The target is a CBS domain-containing protein from Pseudomonadota.

Target sequence: MKVSDILRVKGNTLYTISPEDPLAVALDLMSEKDIGSLVVMEQGKLVGMLTFREVIQQVVKNKGSVGDTRVRAAMDSAPHTCAMDTELDEVRRLMLERHARYTPVMEKHMLMGVISFYDVAKAVVEAQDFENKLLKAYIRDWPEDSPDSRFV

Starting minibinder: GSEEAERDFERFVELFRRGDADEIIDLLEEVERRYGNRAQIFFFARGLYRLVDNIDEETIEELLEEMRREFQ

Predicted structure:
């Protein structure tokens, strides 16, 4: 299973923000879209990542205020990235080693999406649910001439 | 259930008042483990955003009611 498989299931919706945007705009976007991370883009290039970790650290530093803080001041300017063809186990290992909750996915300098630790867990659960649906279909279609058809 | 999540949200607000970023982050990670990603986003994106600059009891109660509607 590869990162591209996870993005196929998750969808291609991508939320970005400028490093020059106020941090308040970032919070507004995160709240509006129910998301915990934004990729920071400048002139078509990934320049950083903004997650709840960076926001919390900045807000606490400002004594409970976003103030006039810009995204650039709060963002992680050197996030680790992965590729579309990266194996799921490699992504999981990288995220655990780096304590990364979110990882931008790049293909030849293009931002393709973001993978979260939740996305990895969801992909595992949905694969198990698909297997369960196949099992349920076999049980439902169990031959009626079988004395054990009620075991479905 | 909903009661555990509400107690965790009240703890989140308390940690936010004390201003310990590491404890807040640890709680948000625990919230995800306990209740899933949607609850973590609620605490962080909706909860924090409305409490920044204006921590008051009315706002806290509004957030708790929203949590009840959305998660039970």
């Amino acid at each position: 299973m590869k990162v591209s498989d996870i993005l196929r299931v998750k969808g291609n919706t991508l939320y970005t923000i400028s490093p020059e945007d106020p941090l308040a705009v970032a919070l507004d976007l995160m709240s509006e879209k129910d998301i915990g991370s934004l990729v920071v883009m400048e002139q078509g290039k990934l320049v950083g990542m903004l997650t709840f970790r960076e926001v919390i650290q900045q807000v606490v530093k400002n004594k409970g205020s976003v103030g006039d803080t810009r995204v650039r001041a709060a963002m992680d300017s050197a996030p680790h990235t992965c590729a579309m063809d990266t194996e799921l186990d490699e992504v999981r290992r990288l995220m655990l080693e780096r304590h990364a909750r979110y990882t931008p996915v790049m293909e030849k300098h293009m931002l393709m999406g973001v993978i979260s630790f939740y996305d990895v867990a969801k992909a595992v659960v949905e694969a198990q649910d698909f297997e369960n649906k196949l099992l349920k279909a076999y049980i439902r279609d169990w031959p009626e001439d079988s004395p054990d058809s009620r075991f479905v | 259930g909903s009661e555990e999540a509400e107690r965790d949200f009240e703890r989140f607000v308390e940690l936010f008042r004390r201003g310990d970023a590491d404890e807040i982050i640890d709680l948000l990670e625990e919230v995800e483990r306990r209740y899933g990603n949607r609850a973590q986003i609620f605490f962080f994106a909706r909860g924090l955003y409305r409490l920044v600059d204006n921590i008051d009891e009315e706002t806290i109660e509004e957030l708790l009611e929203e949590m009840r509607r959305e998660f039970q």

None of these binders has been made or tested, so all structures and binding effects are predictions.

## Variant 1: position 41

The mutation is I to L at position 41, in binder helix 3. Predicted affinity for the target rises sharply, and this variant becomes the baseline. Leucine lies against target D34 and I35, just as isoleucine does. Elsewhere, binder V52 gains contact with target V59, while binder R46 loses its salt bridge to target D34. Moving the side-chain branch away from the backbone may suit the helix better, but the contacts alone do not explain so large a gain.

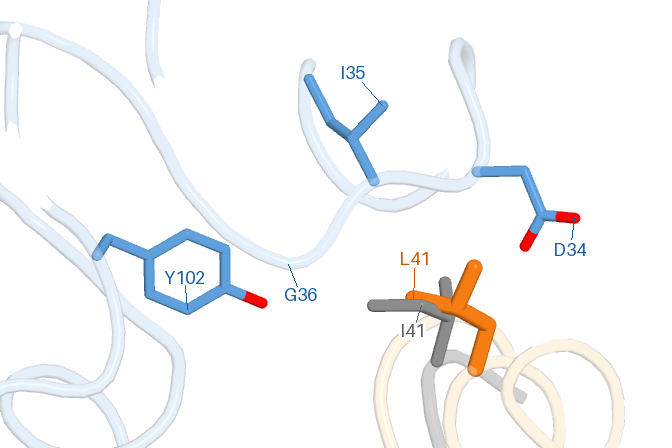
I to L at position 41, with the old side chain gray, the new one orange, and target D34, I35, G36 and Y102 blue. Throughout, dashed lines are the polar contacts of just the one model drawn; the text follows the consensus of the predictions, so the two can differ.

## Variant 2: position 48

With L to F at position 48, in helix 3, the variant is predicted to roughly match the baseline, which stays. The ring keeps leucine's contact with target I56 and extends to V59, and binder F44 picks up target L27. There appears to be room for a larger hydrophobic group, without a clear benefit.

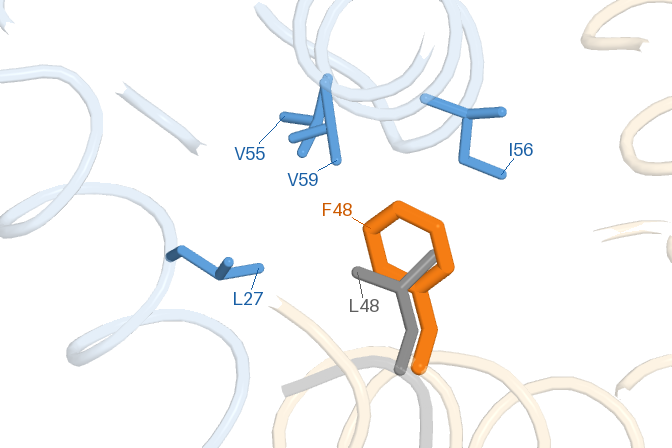
L to F at position 48, beside target L27, V55, I56 and V59.

## Variant 3: positions 22, 25 and 49

Introduced together, D to F at position 22, I to N at position 25 and Y to F at position 49 severely compromise predicted affinity and are dropped. The variant has no reliable placement on the target. In the baseline, binder I25 in helix 2 rests on target R53, I56 and Q57, binder Y49 hydrogen-bonds to target D28, and binder D22 makes no lasting contact. Asparagine may weaken the helix 2 packing, and phenylalanine at 49 lacks tyrosine's hydroxyl, but neither effect is isolated.

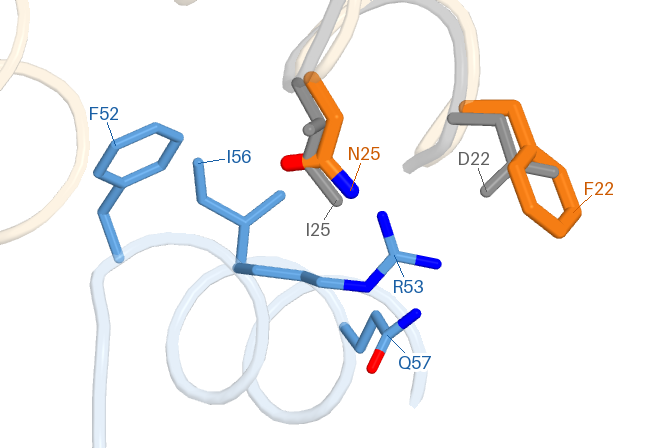
I to N at position 25 and D to F at position 22, overlaid on the baseline pose near target F52, R53, I56 and Q57.

## Variant 4: positions 16, 28 and 53

For F to Y at position 16, L to F at position 28 and D to P at position 53, the computed binding outcome is a large loss, and the baseline stands. Only the old contacts can be trusted: binder F16 in helix 1 meets target V59 and G64, binder L28 meets target F52, and binder D53 hydrogen-bonds to target G64 and S65. Proline lacks a backbone amide hydrogen and could distort helix 3, though either aromatic substitution may also contribute.

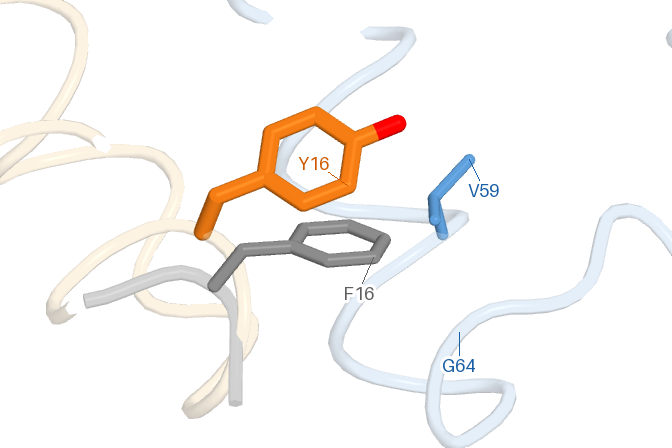
F to Y at position 16, overlaid on the baseline pose beside target V59 and G64.

## Variant 5: positions 21, 29 and 40

Combining A to W at position 21, E to M at position 29 and Q to P at position 40 is expected to impair binding greatly, so none is kept. The modelled complex is too uncertain to supply new contacts. Beforehand, binder A21 sits against target Q57 and V60, binder E29 against target R101, and binder Q40 against target F52. Tryptophan may crowd the space alanine occupies, and proline may disrupt helix 3.

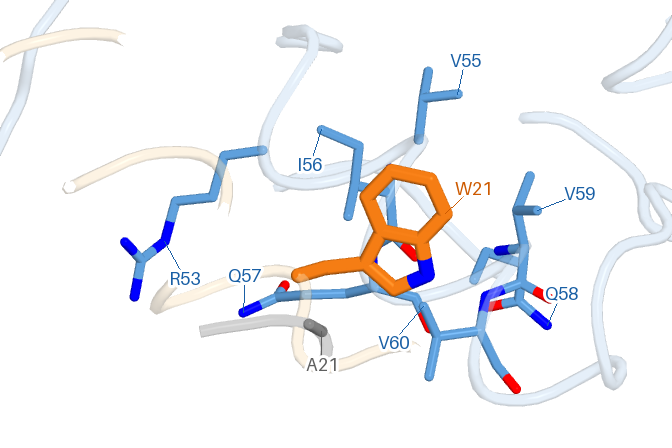
A to W at position 21, overlaid on the baseline pose near target I56, Q57 and V60.

## Variant 6: positions 21, 52 and 53

This variant carries A to W at position 21, V to N at position 52 and D to Y at position 53. Its predicted interaction with the target suffers badly, and it is set aside. No dependable bound arrangement emerges. Asparagine puts a polar group where binder V52 touches target V59 and S65, while tyrosine replaces an aspartate that hydrogen-bonds to target S65. The bulky tryptophan is again a possible cause.

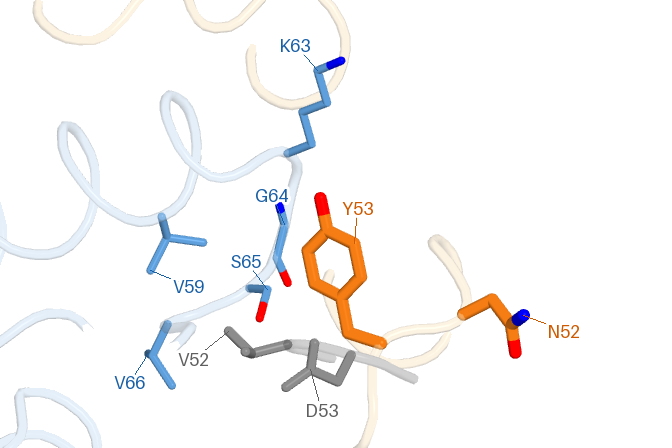
D to Y at position 53 and V to N at position 52, overlaid on the baseline pose near target V59, G64, S65 and V66.

## Variant 7: position 40

With Q to V at position 40 alone, predicted affinity falls steeply, and the baseline is retained. Glutamine at this helix 3 site lies against target F52, whereas the valine variant cannot be placed with confidence. Valine is shorter and branches next to the backbone, so it may both fall short of the ring and sit poorly in the helix.

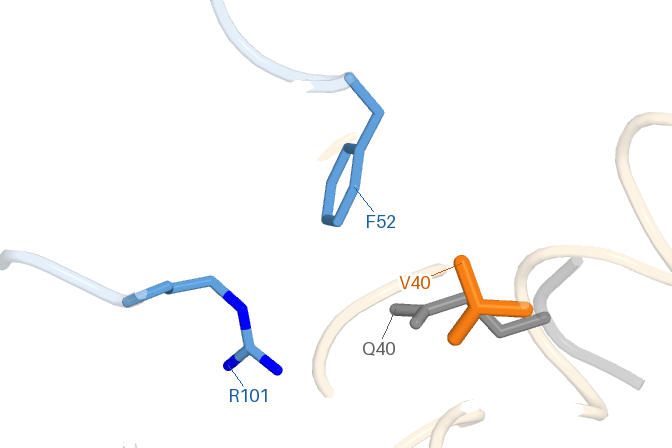
Q to V at position 40, overlaid on the baseline pose beside target F52 and R101.

## Variant 8: position 40

If Q to M at position 40 is made instead, the baseline remains by far the better predicted binder and is kept. Again the binding geometry is uncertain. Methionine is flexible, favors helices and would seem a reasonable partner for target F52, so the old contact does not explain this loss.

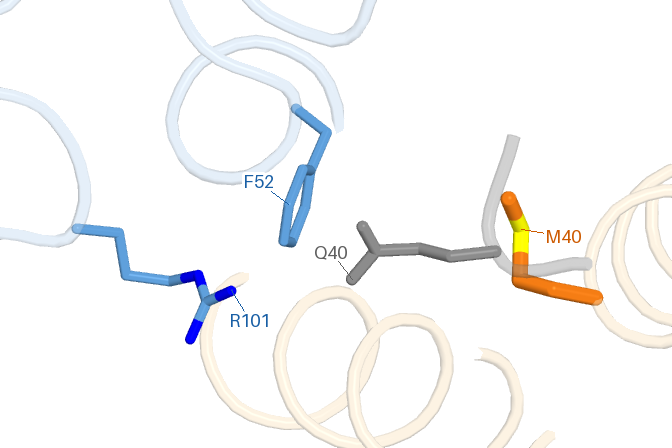
Q to M at position 40, overlaid on the baseline pose beside target F52 and R101.

## Variant 9: position 45

Introduced into helix 3, A to N at position 45 improves predicted affinity and enters the baseline. Alanine offers only a backbone hydrogen bond to target S31. Asparagine keeps that bond, nestles against the same serine, and adds hydrogen bonds to target D34 and the backbone of target M30 and I35. Its amide can both donate and accept hydrogen bonds, which plausibly suits this spot where a target helix gives way to a loop.

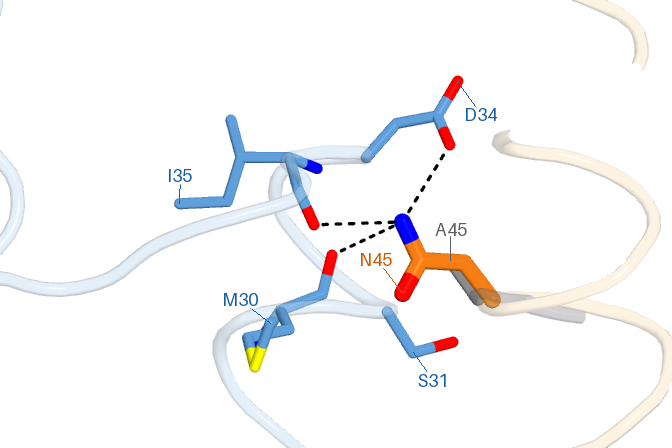
A to N at position 45, among target M30, S31, D34 and I35.

## Variant 10: positions 18, 37 and 49

For R to E at position 18, N to E at position 37 and Y to R at position 49, the predicted binding outcome is a wash, leaving the baseline unchanged. Binder position 18 has no persistent contact either way, while binder E37 newly reaches target Y118. Arginine at 49 keeps target L27, loses S31 and exchanges a hydrogen bond to D28 for a salt bridge. Binder E29 also pairs with target R53. The new charge pairs may only just repay the cost of shedding water.

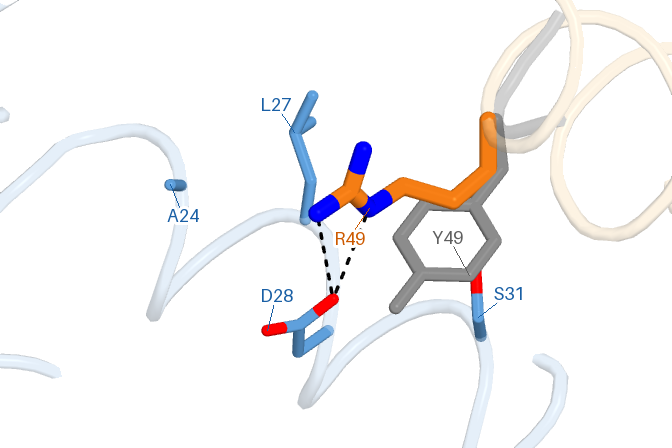
Y to R at position 49, near target A24, L27, D28 and S31.

## Variant 11: positions 19, 41 and 45

Together, G to S at position 19, L to F at position 41 and N to W at position 45 are predicted to impair binding severely and are discarded. The variant finds no convincing position on the target. In the baseline, binder G19 lies in a loop and only grazes target V60, so the helix 3 mutations seem likelier causes. Tryptophan cannot reproduce asparagine's hydrogen-bond network, and phenylalanine may crowd target D34 and I35.

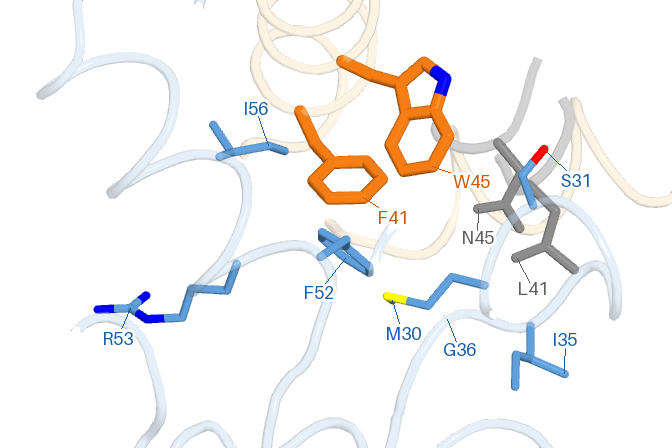
N to W at position 45 and L to F at position 41, overlaid on the baseline pose near target M30, S31, I35 and F52.

## Variant 12: position 49

With Y to R at position 49 by itself, the modelled interaction is essentially unaffected, and the baseline keeps tyrosine. Arginine again touches target L27 and forms a salt bridge with D28, giving up tyrosine's contact with S31. Binder L28 also gains target I56. A hydroxyl and a positive charge appear to be comparable partners for the target's aspartate.

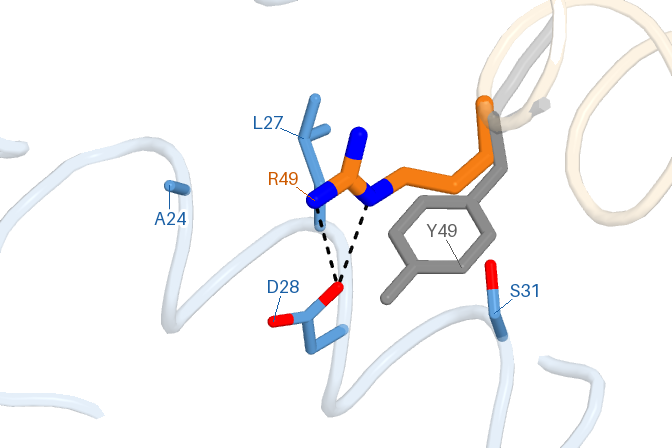
Y to R at position 49, with target A24, L27, D28 and S31.

## Variant 13: positions 21, 28 and 49

The mutations are A to Y at position 21, L to I at position 28 and Y to N at position 49. Computed affinity drops sharply, so none carries forward, and the new contacts cannot be read reliably. Tyrosine may be too large beside target Q57 and V60, isoleucine changes the shape offered to target F52, and asparagine may be too short for target L27 and D28. Their separate effects are unknown.

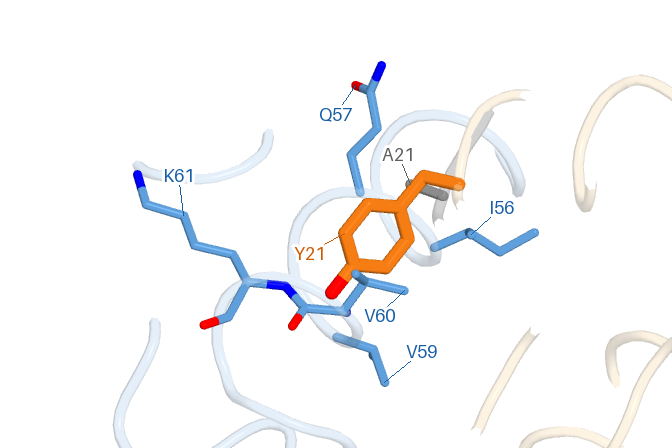
A to Y at position 21, overlaid on the baseline pose near target I56, Q57, V60 and K61.

## Variant 14: positions 29, 37 and 40

With E to Y at position 29, N to E at position 37 and Q to M at position 40, the variant is predicted to outperform the baseline as a binder and replaces it. Tyrosine in helix 2 keeps the contact with target R101 and adds F52, which binder M40 touches as glutamine did. Binder E37 gains target Y118 but sits near the like charge of target D119.

An aromatic ring plausibly suits both the arginine and the phenylalanine, although no variant isolates it. Methionine at 40 is strongly unfavorable alone in variant 8, so its effect seems to depend on the other residues present, which now also include binder N45.

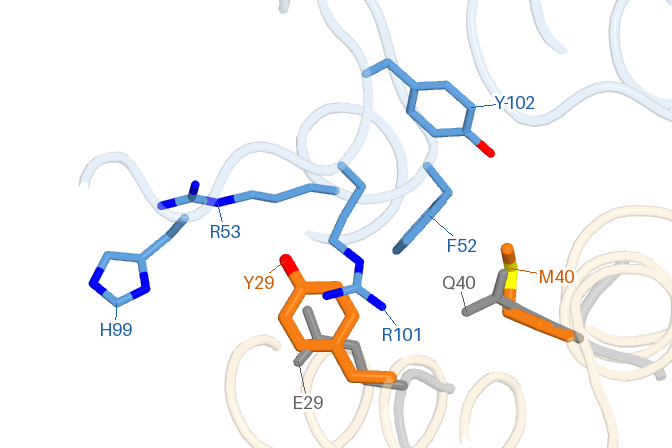
E to Y at position 29 and Q to M at position 40, near target F52, R53, R101 and Y102.

## Variant 15: positions 21, 32 and 36

Added to the baseline, A to W at position 21, E to W at position 32 and G to Y at position 36 give a much weaker predicted affinity and are rejected. How this variant would sit on the target is unclear. Replacing binder E32 removes the charge that pairs with target R101, and tyrosine may strain a loop where glycine just brushes target Y118. Crowding at binder position 21 could contribute too.

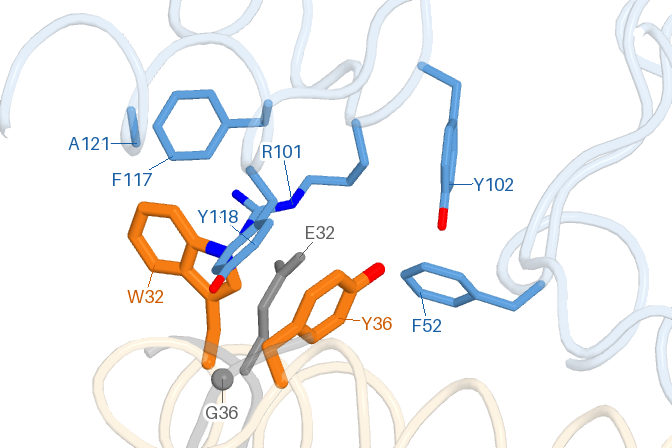
E to W at position 32 and G to Y at position 36, overlaid on the baseline pose near target R101, Y102, F117 and Y118.

## Variant 16: positions 48, 49 and 52

For L to F at position 48, Y to R at position 49 and V to I at position 52, the predicted binding outcome is a gain, and all three join the baseline. Binder F48 adds target V59 to its contact with I56, and binder R49 trades a hydrogen bond with target D28 for a salt bridge. Binder I52 keeps target V59 but leaves S65. Meanwhile, binder F16 loses target V59, and binder D53 loses its hydrogen bonds to target G64 and S65.

The mutations at 48 and 49 are each neutral on earlier baselines. The gain may therefore come from isoleucine or from the combination, perhaps through a better hydrophobic fit around target V59.

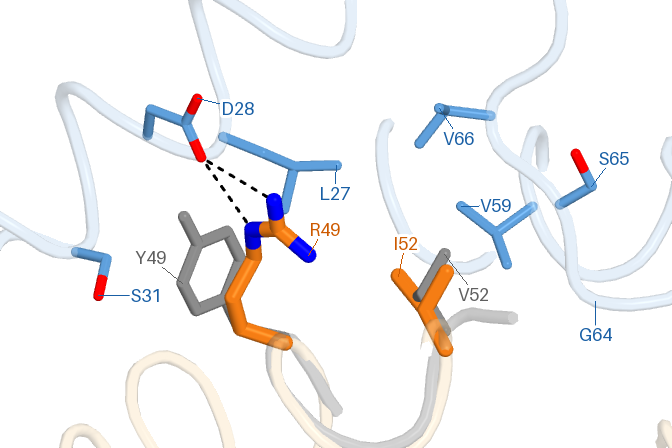
Y to R at position 49 and V to I at position 52, near target L27, D28, V59 and S65.

## Variant 17: position 37

E to Q at position 37 is expected to make little difference to binding, so glutamate stays. Glutamine preserves the contact with target Y118 and removes the like-charge pairing with target D119. This suggests that the repulsion costs little, perhaps because water screens it.

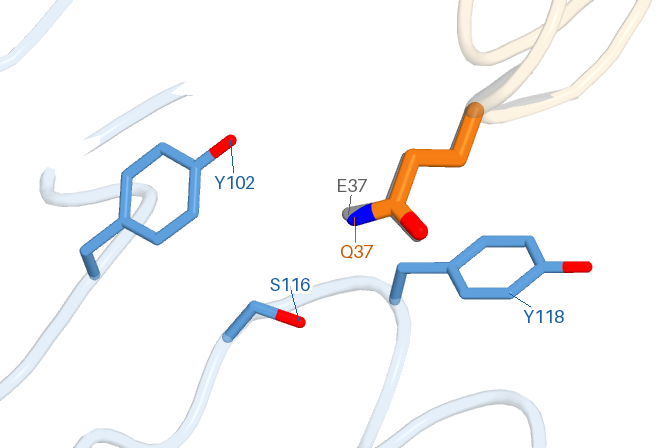
E to Q at position 37, with the old binder overlaid on the new pose near target Y102, S116 and Y118.

## Variant 18: positions 24, 29 and 44

This variant combines I to F at position 24, Y to L at position 29 and F to W at position 44. The predicted interaction suffers greatly, and the baseline holds. Binder position 24 still meets target I56, and position 29 still meets target F52 and R101. Tryptophan at 44 retains target M30, F52, V55 and I56 and adds L27. These contacts do not account for the loss, though the larger rings may fit poorly around target I56, or leucine may be a weak substitute for tyrosine's flat face.

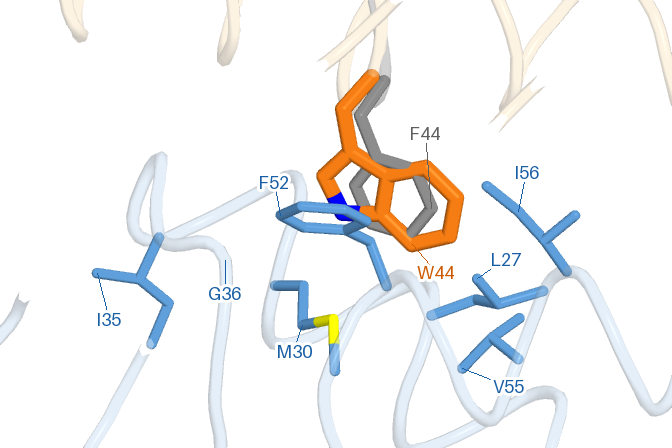
F to W at position 44, among target L27, M30, F52, V55 and I56.

## The resulting design

Variant 16 is the best overall, with a confidently modelled interface and far better predicted binding than the start. It differs from the starting binder by Y29, E37, M40, L41, N45, F48, R49 and I52.

Final sequence: GSEEAERDFERFVELFRRGDADEIIDLLYEVERRYGERAMLFFFNRGFRRLIDNIDEETIEELLEEMRREFQ

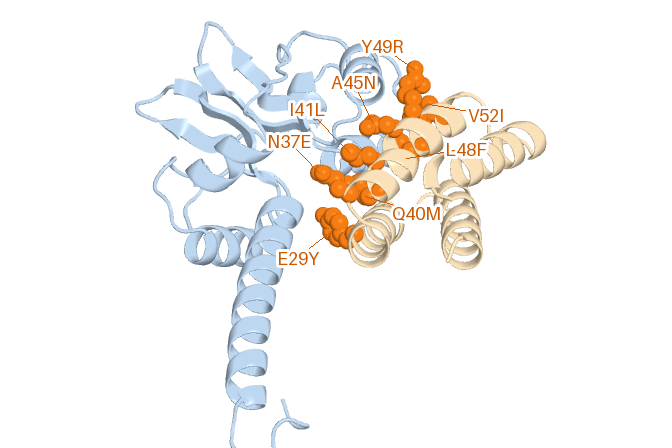
The whole final complex, with the target pale blue, the binder pale orange, and side chains that differ from the start as orange spheres.

## What this target wants

The predictions favor a hydrophobic face on binder helices 2 and 3 covering target F52, V55, I56, V59 and V60. Binder F44 lies at its center, supported by A21, I24, I25, L28, F48 and I52. Binder Y29 and M40 also meet target F52, but are favored only as part of a combination. The clearest individual preferences are leucine over isoleucine at binder position 41 and asparagine over alanine at 45, where the amide can hydrogen-bond to the target's backbone.

Around this face, the favored design pairs binder E32 with target R101 and binder R49 with target D28. Tyrosine does about as well at 49 in a direct comparison, and position 37 accepts glutamate or glutamine against target Y118.

The predictions disfavor valine or methionine at binder position 40 as a lone replacement for glutamine. Every variant with a large aromatic residue at 21 fares much worse, as do those with proline in helix 3, asparagine at 25 or 52, or tryptophan at 32, 44 or 45, although all of these carry other mutations too. Extra contacts or bulk do not reliably improve predicted binding, which appears to depend more on matching each site's shape and polarity.